Designing a minibinder against a DUF1492 domain-containing protein

The starting design was a 69-residue minibinder, three helices joined by loops, lying across the helical surface of its target, a DUF1492 domain-containing protein.

Target sequence: MAENTAEVVDILRGYGRACDELESLTEEHNRIISALYSITSDPSSSGGGSSADKLGGGVARLVDLCNQIDDEIKRYIEARDRARSLVRAVMRSNIQLGQCLHYRYIDRDKPSVAAYRMGYTDRNYRRVHTRALQLAQEIIDLGAER

Starting design: SLRERVQAAIDRLDLDELKALFRDNGVDPAEWNPAPPPADDEPDPDDPFTDEDWAAWENGDDDAYLRRA

Predicted complex (target, then binder):
Amino acid sequence: MAENTAEVVDILRGYGRACDELESLTEEHNRIISALYSITSDPSSSGGGSSADKLGGGVARLVDLCNQIDDEIKRYIEARDRARSLVRAVMRSNIQLGQCLHYRYIDRDKPSVAAYRMGYTDRNYRRVHTRALQLAQEIIDLGAER
Amino acid sequence: SLRERVQAAIDRLDLDELKALFRDNGVDPAEWNPAPPPADDEPDPDDPFTDEDWAAWENGDDDAYLRRA
Repeated sequence: MAENTAEVVDILRGYGRACDELESLTEEHNRIISALYSITSDPSSSGGGSSADKLGGGVARLVDLCNQIDDEIKRYIEARDRARSLVRAVMRSNIQLGQCLHYRYIDRDKPSVAAYRMGYTDRNYRRVHTRALQLAQEIIDLGAER
Repeated sequence: SLRERVQAAIDRLDLDELKALFRDNGVDPAEWNPAPPPADDEPDPDDPFTDEDWAAWENGDDDAYLRRA
């Protein structure tokens, strides 16, 4: 029985981390876009600084953010595919253990919501979740053997 | 066959289809597993998971689980 599931958790949480980072970058991009429209719509409302300086700084940040977003999209796709592949492998071996991980890490439900969706108590969901992580680690370990 | 449809739904990770297949055919998903998951809700006196660990886990801190497992 696999006792160390840190690798599995890293793979499964990697999708959520990539989602959060992409969302954060996208929100900052939209905030800068909104600020730039305010400057171009009413430059006199910019205050004491020149509108050209604020516009130039905002555009420079947008270019940097677009590059960051492009990079993060690639990471998002890779993380999504790794997590989905692992969940699929678990589900092929044991449907309930796979469903447990899907709700928690693909749908990104809170544990209590995932438990409810499976019809489990929180305590039973935690036990099933433990078993699901162990099975996932066993699958990885078998795939690493040549 | 039902087996083939279940496998195809798994390959697509289509959990709504899986639930519908089991519901429409009256099948308990546990019948498809060679080793069913634990269904026992009884407290485990050796369970190291505290109320604080439960709270942390609910807020997305899976490290509480890993520290105690």

All structures and binding changes here were computed, and none was measured.

At one end, binder I10, L13, L15 and F22 covered a patch around target M91, I95 and H102, with binder D11 forming a salt bridge to target R92. A long acidic loop then ran past target R126 and R127. At the other end, binder W54, W57 and E58 settled around target P111, S112, R126 and H129, and binder D62 paired with target R13 and R104.

1. Introduced into the starting design, L13R was predicted to impair binding severely. The leucine had nestled among target R84, R88, M91 and H102, and with arginine the binder could not be placed reliably. A positive charge was probably unwelcome beside those target arginines.

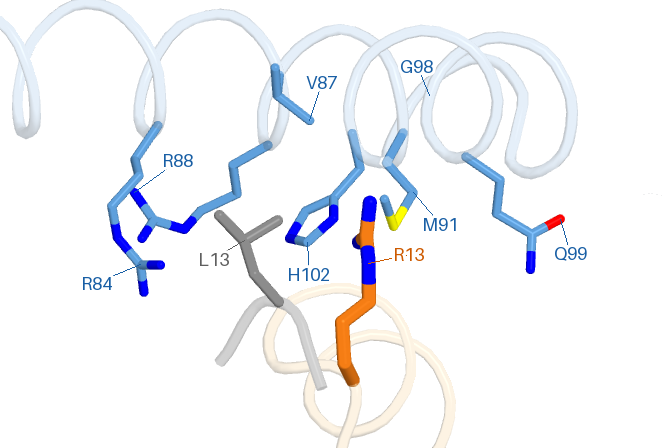
L13R overlaid on the earlier pose, with the old side chain gray, the new one orange and target residues, including R84, R88, M91 and H102, blue. The close-ups each come from a single predicted structure, whose polar contacts are dashed; a bond that most other predictions lack is treated as absent in the text.

2. Variant E58D showed essentially no change in predicted affinity and was not kept. The shorter acid still hydrogen-bonded to target S112, but gave up the bond to its backbone and the packing against target K110 and S112. Those extra contacts apparently mattered little.

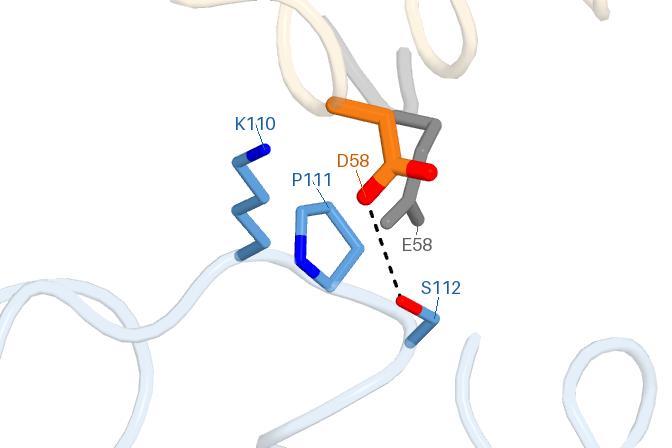
E58D beside target K110, P111 and S112.

3. The V6F variant was a weaker predicted binder than the running best. The valine, in the first helix, had only grazed target I95, and the variant had no dependable pose. The ring may have crowded the binder's own helices, though the contacts could not show this.

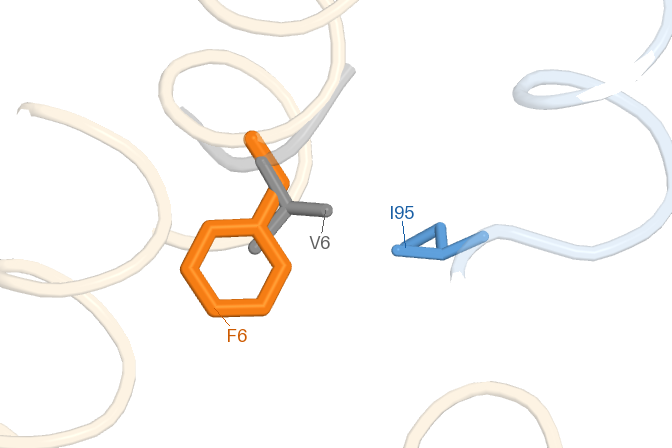
V6F beside target I95.

4. Together, N33D/P38F improved predicted binding and became the running best. Binder D33 kept the asparagine's contacts with target N94 and the I95 backbone, adding packing on I95 and hydrogen bonds to Q96. Where the proline had touched target V128, the phenylalanine lay against R127 and R131, and arginines are good partners for an aromatic face. Either mutation, or both, could have supplied the gain.

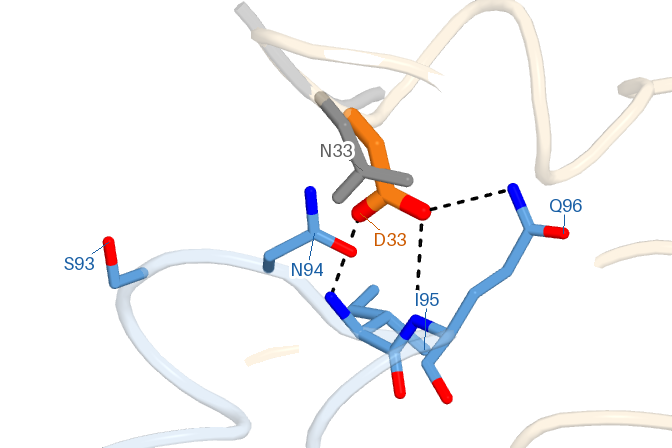
N33D beside target N94, I95 and Q96.

5. Variant E58Y brought a loss in computed affinity. The glutamate had touched target K110 and hydrogen-bonded to S112, whereas the tyrosine turned to target D122. Its new hydrogen bond there seemed a poor exchange for a carboxylate held by the serine and its backbone.

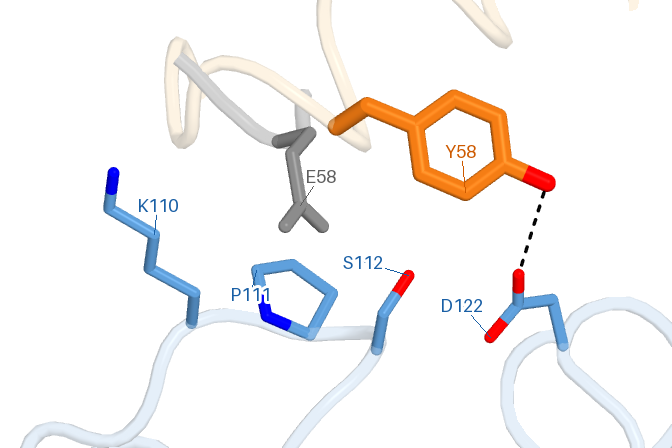
E58Y with target K110, S112 and D122.

6. The L13Q/D62F variant was modelled as a weaker binder than the running best. Glutamine made no lasting contact in the leucine's pocket. Phenylalanine rested on target R104 and held target R13 by a backbone hydrogen bond, but the aspartate's salt bridges to both were gone. Either loss could have been responsible.

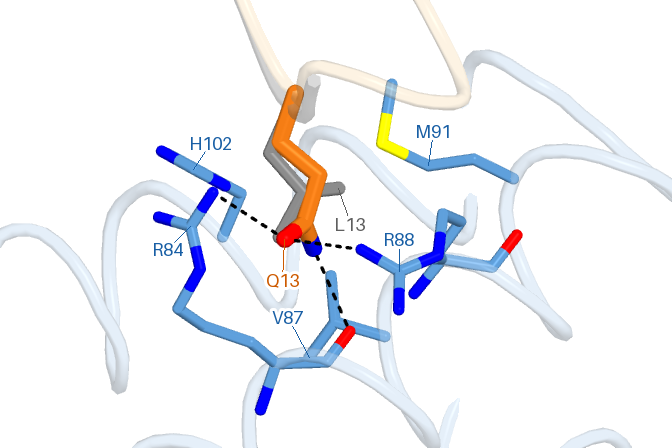
L13Q among target R84, R88, M91 and H102.

7. Introducing I10L/L18F sharply impaired predicted binding. Binder I10 had fitted against target M91, R92 and I95, while binder L18 only brushed M91 and I95. No trustworthy pose emerged for the variant. Since both replacements were hydrophobic, shape or bulk was the likelier problem.

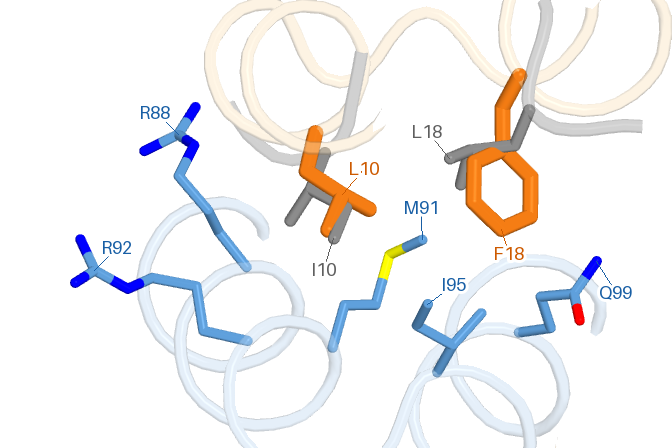
I10L/L18F near target M91, R92 and I95.

8. Variant F38L left predicted affinity about where it was, and phenylalanine stayed. Leucine packed against target Y120 and N124 instead of R127 and R131. Nearby, the loop gained backbone hydrogen bonds to target N94 and N124, while binder D33 lost its bonds to target Q96. The loop seemed able to adopt alternative arrangements of similar worth.

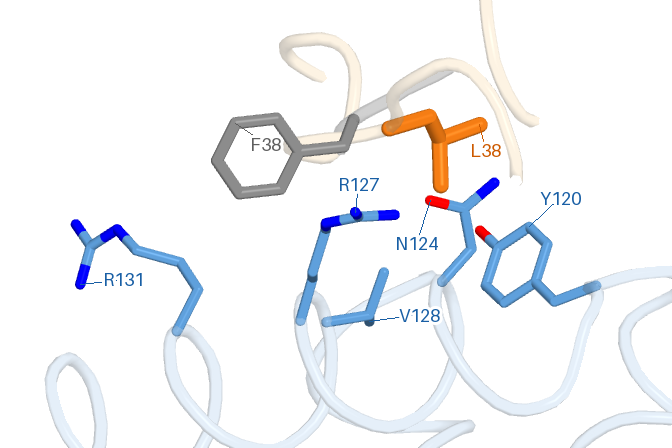
F38L with target Y120, N124, R127 and R131.

9. The L15G/L66K variant was a far weaker predicted binder than the running best. Binder L15 had filled the space by target M91, Q99, H102 and Y103, which glycine could scarcely reach. At binder position 66, lysine traded packing on target A6 and V9 for a hydrogen bond to T5. Both mutations removed hydrophobic contact, and glycine may also have loosened the second helix.

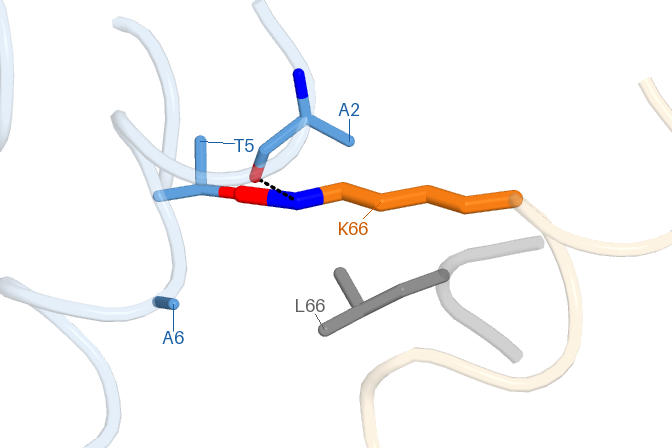
L66K near target A2, T5 and A6, with the old binder overlaid on the new pose.

10. At the binder's C-terminus, A69Q had no appreciable effect on predicted binding and was dropped. The alanine had made no persistent contact, and glutamine reached target T130 with a hydrogen bond. Such a bond at a chain end probably gained little over bonding to water.

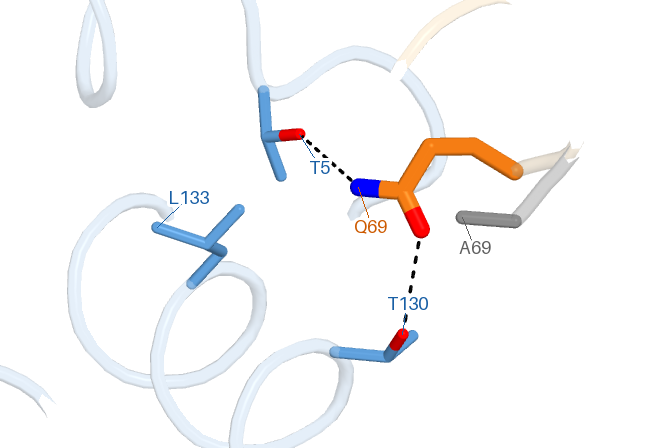
A69Q with target T5, T130 and L133.

11. Variant F22D showed a large loss in predicted affinity. The phenylalanine had leaned on target I95, and with aspartate no convincing bound arrangement was found. Putting a charge in place of the ring likely disrupted this hydrophobic contact, and perhaps the binder's own core.

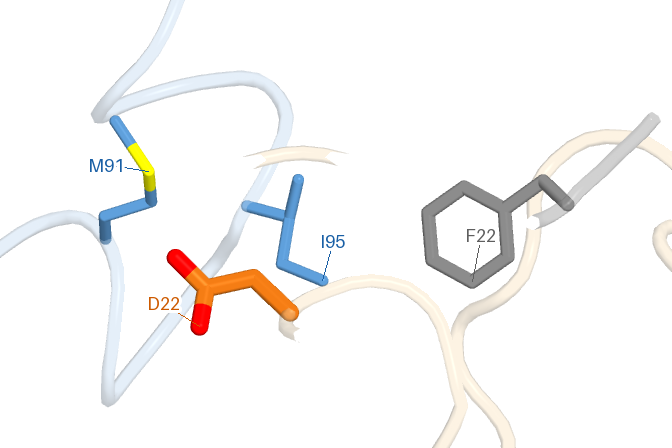
F22D overlaid on the earlier pose, beside target M91 and I95.

12. The L13H variant was computed to bind much more weakly than the running best. Histidine stayed in the pocket, touching target R84, V87 and R88 and hydrogen-bonding to H102, but lacked the leucine's contact with target M91. Taken with the arginine and glutamine variants, this suggested a site that needed a nonpolar side chain despite its polar rim.

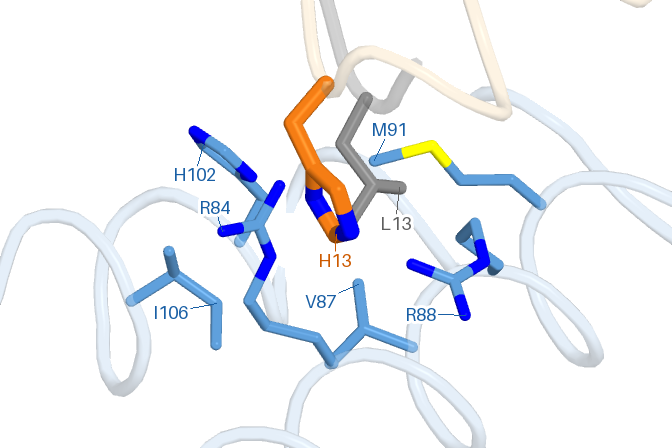
L13H among target R84, V87, R88, M91 and H102.

13. In combination, F49A/E58K impaired predicted binding. Binder position 49 had no stable target contact before or after. The lysine left target K110 and S112 for a salt bridge with D122, much as the tyrosine had moved earlier. Losing S112 was again a plausible cause, though an effect of F49A could not be excluded.

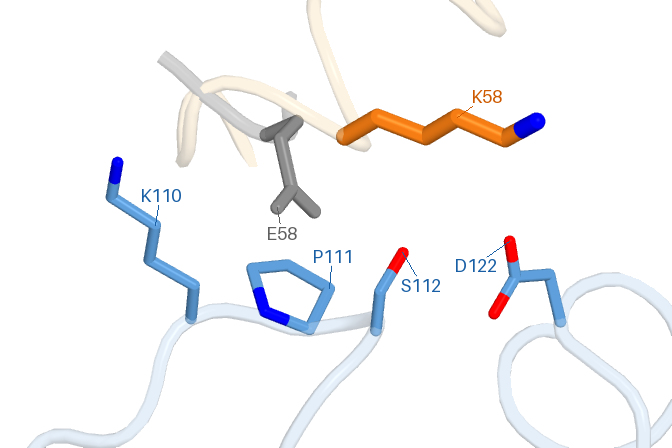
E58K with target K110, S112 and D122.

14. Variant W57M/E58D gave a gain in predicted affinity and became the running best. Methionine kept the tryptophan's contact with target P111 and exchanged H129 for R104. Aspartate retained the hydrogen bonds to target S112 and its backbone, and packed against P111 and S112. E58D alone had been neutral in the starting design, so the gain may have come from the flexible methionine or from how the neighbours fitted together.

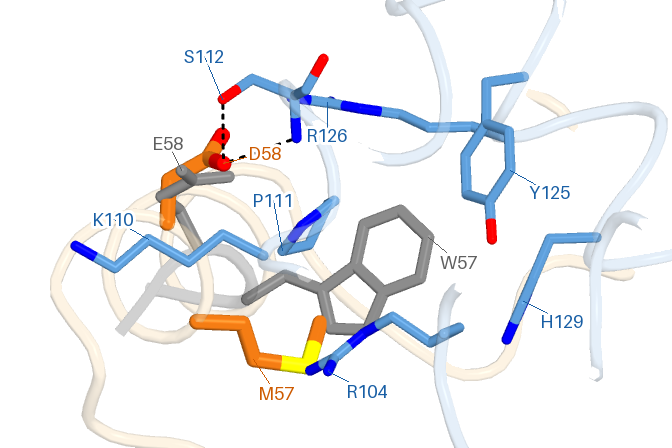
W57M/E58D with target R104, P111, S112 and H129.

15. The D62E variant was about level with the running best in modelled binding and was not adopted. Glutamate preserved both the salt bridge to target R104 and the backbone hydrogen bond to target R13. Charge appeared to matter more here than length.

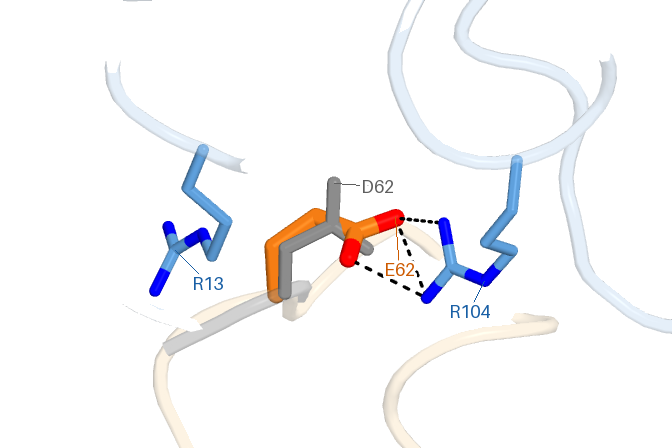
D62E beside target R13 and R104.

16. Introduced together, D33L/W54A greatly impaired predicted binding. Binder D33 had held the loop against target N94, I95 and Q96, and binder W54 had spread across target P111, Y125, R126 and H129. The variant could not be positioned with confidence, so the loss of the polar loop residue could not be separated from that of the large ring.

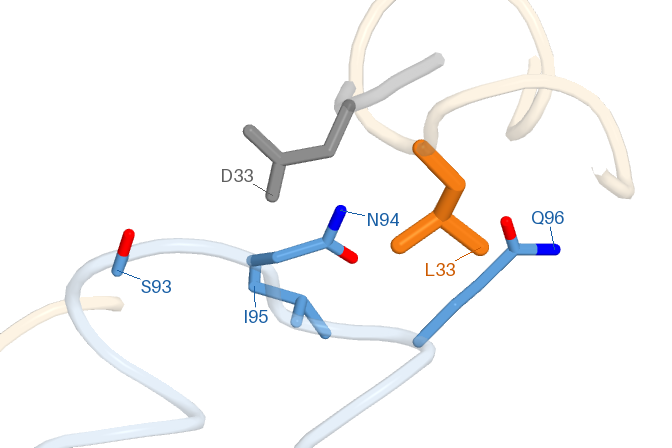
D33L beside target N94, I95 and Q96.

17. Variant A35L produced a gain in computed affinity and was kept. Alanine had only skimmed target Q96, whereas leucine packed against Q96, L97 and V128. The longer side chain presumably buried hydrophobic surface that had been out of reach, outweighing the lost contact between binder W54 and target Y125.

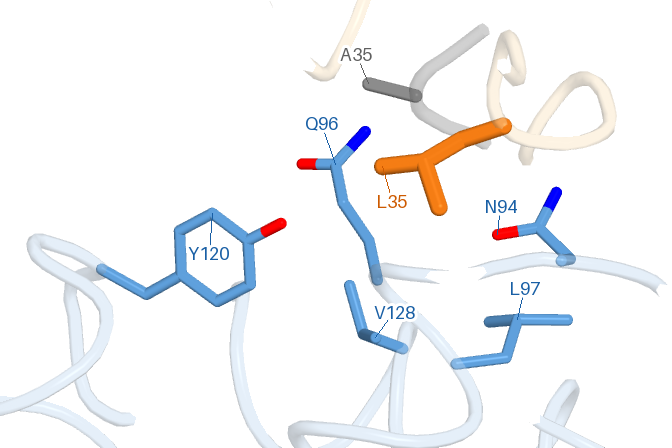
A35L with target Q96, L97 and V128.

The best design overall carried N33D/A35L/P38F/W57M/E58D. It was predicted to bind far better than the start, with a confidently modelled interface.

Final design: SLRERVQAAIDRLDLDELKALFRDNGVDPAEWDPLPPFADDEPDPDDPFTDEDWAAMDNGDDDAYLRRA

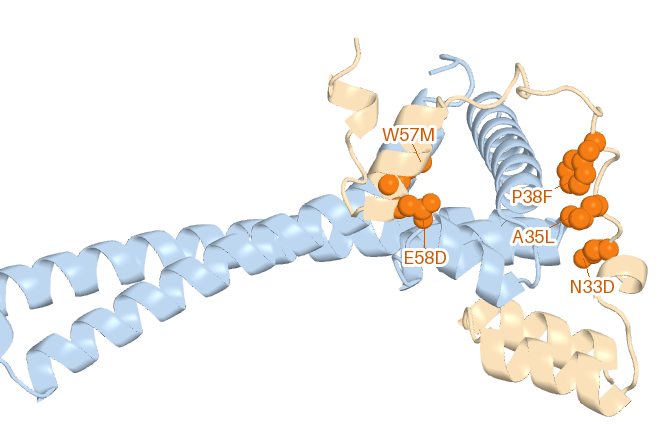
The final complex, with the target pale blue, the binder pale orange and side chains that differ from the start as orange spheres.

The predictions favored, above all, an intact hydrophobic group of binder I10, L13, L15 and F22 against the target surface around M91, I95 and H102. In the binder's loop they favored leucine at 35, reaching target L97 and V128, along with aspartate at 33 and a sizeable hydrophobic residue at 38, either phenylalanine or leucine. In the third helix, the preferred combination was W54, methionine at 57 and an acid at 58 bonded to target S112. Either acid served at binder position 62, facing target R13 and R104.

They disfavored polar or charged residues at binder positions 13 and 22, an aromatic ring at 6, and side chains at 58 that abandoned target S112. Paired mutations also cautioned, less directly, against reshaping binder positions 10 and 18, trimming L15 or W54, or making 33 or 62 hydrophobic. An added hydrogen bond or salt bridge was not in itself enough to raise predicted affinity.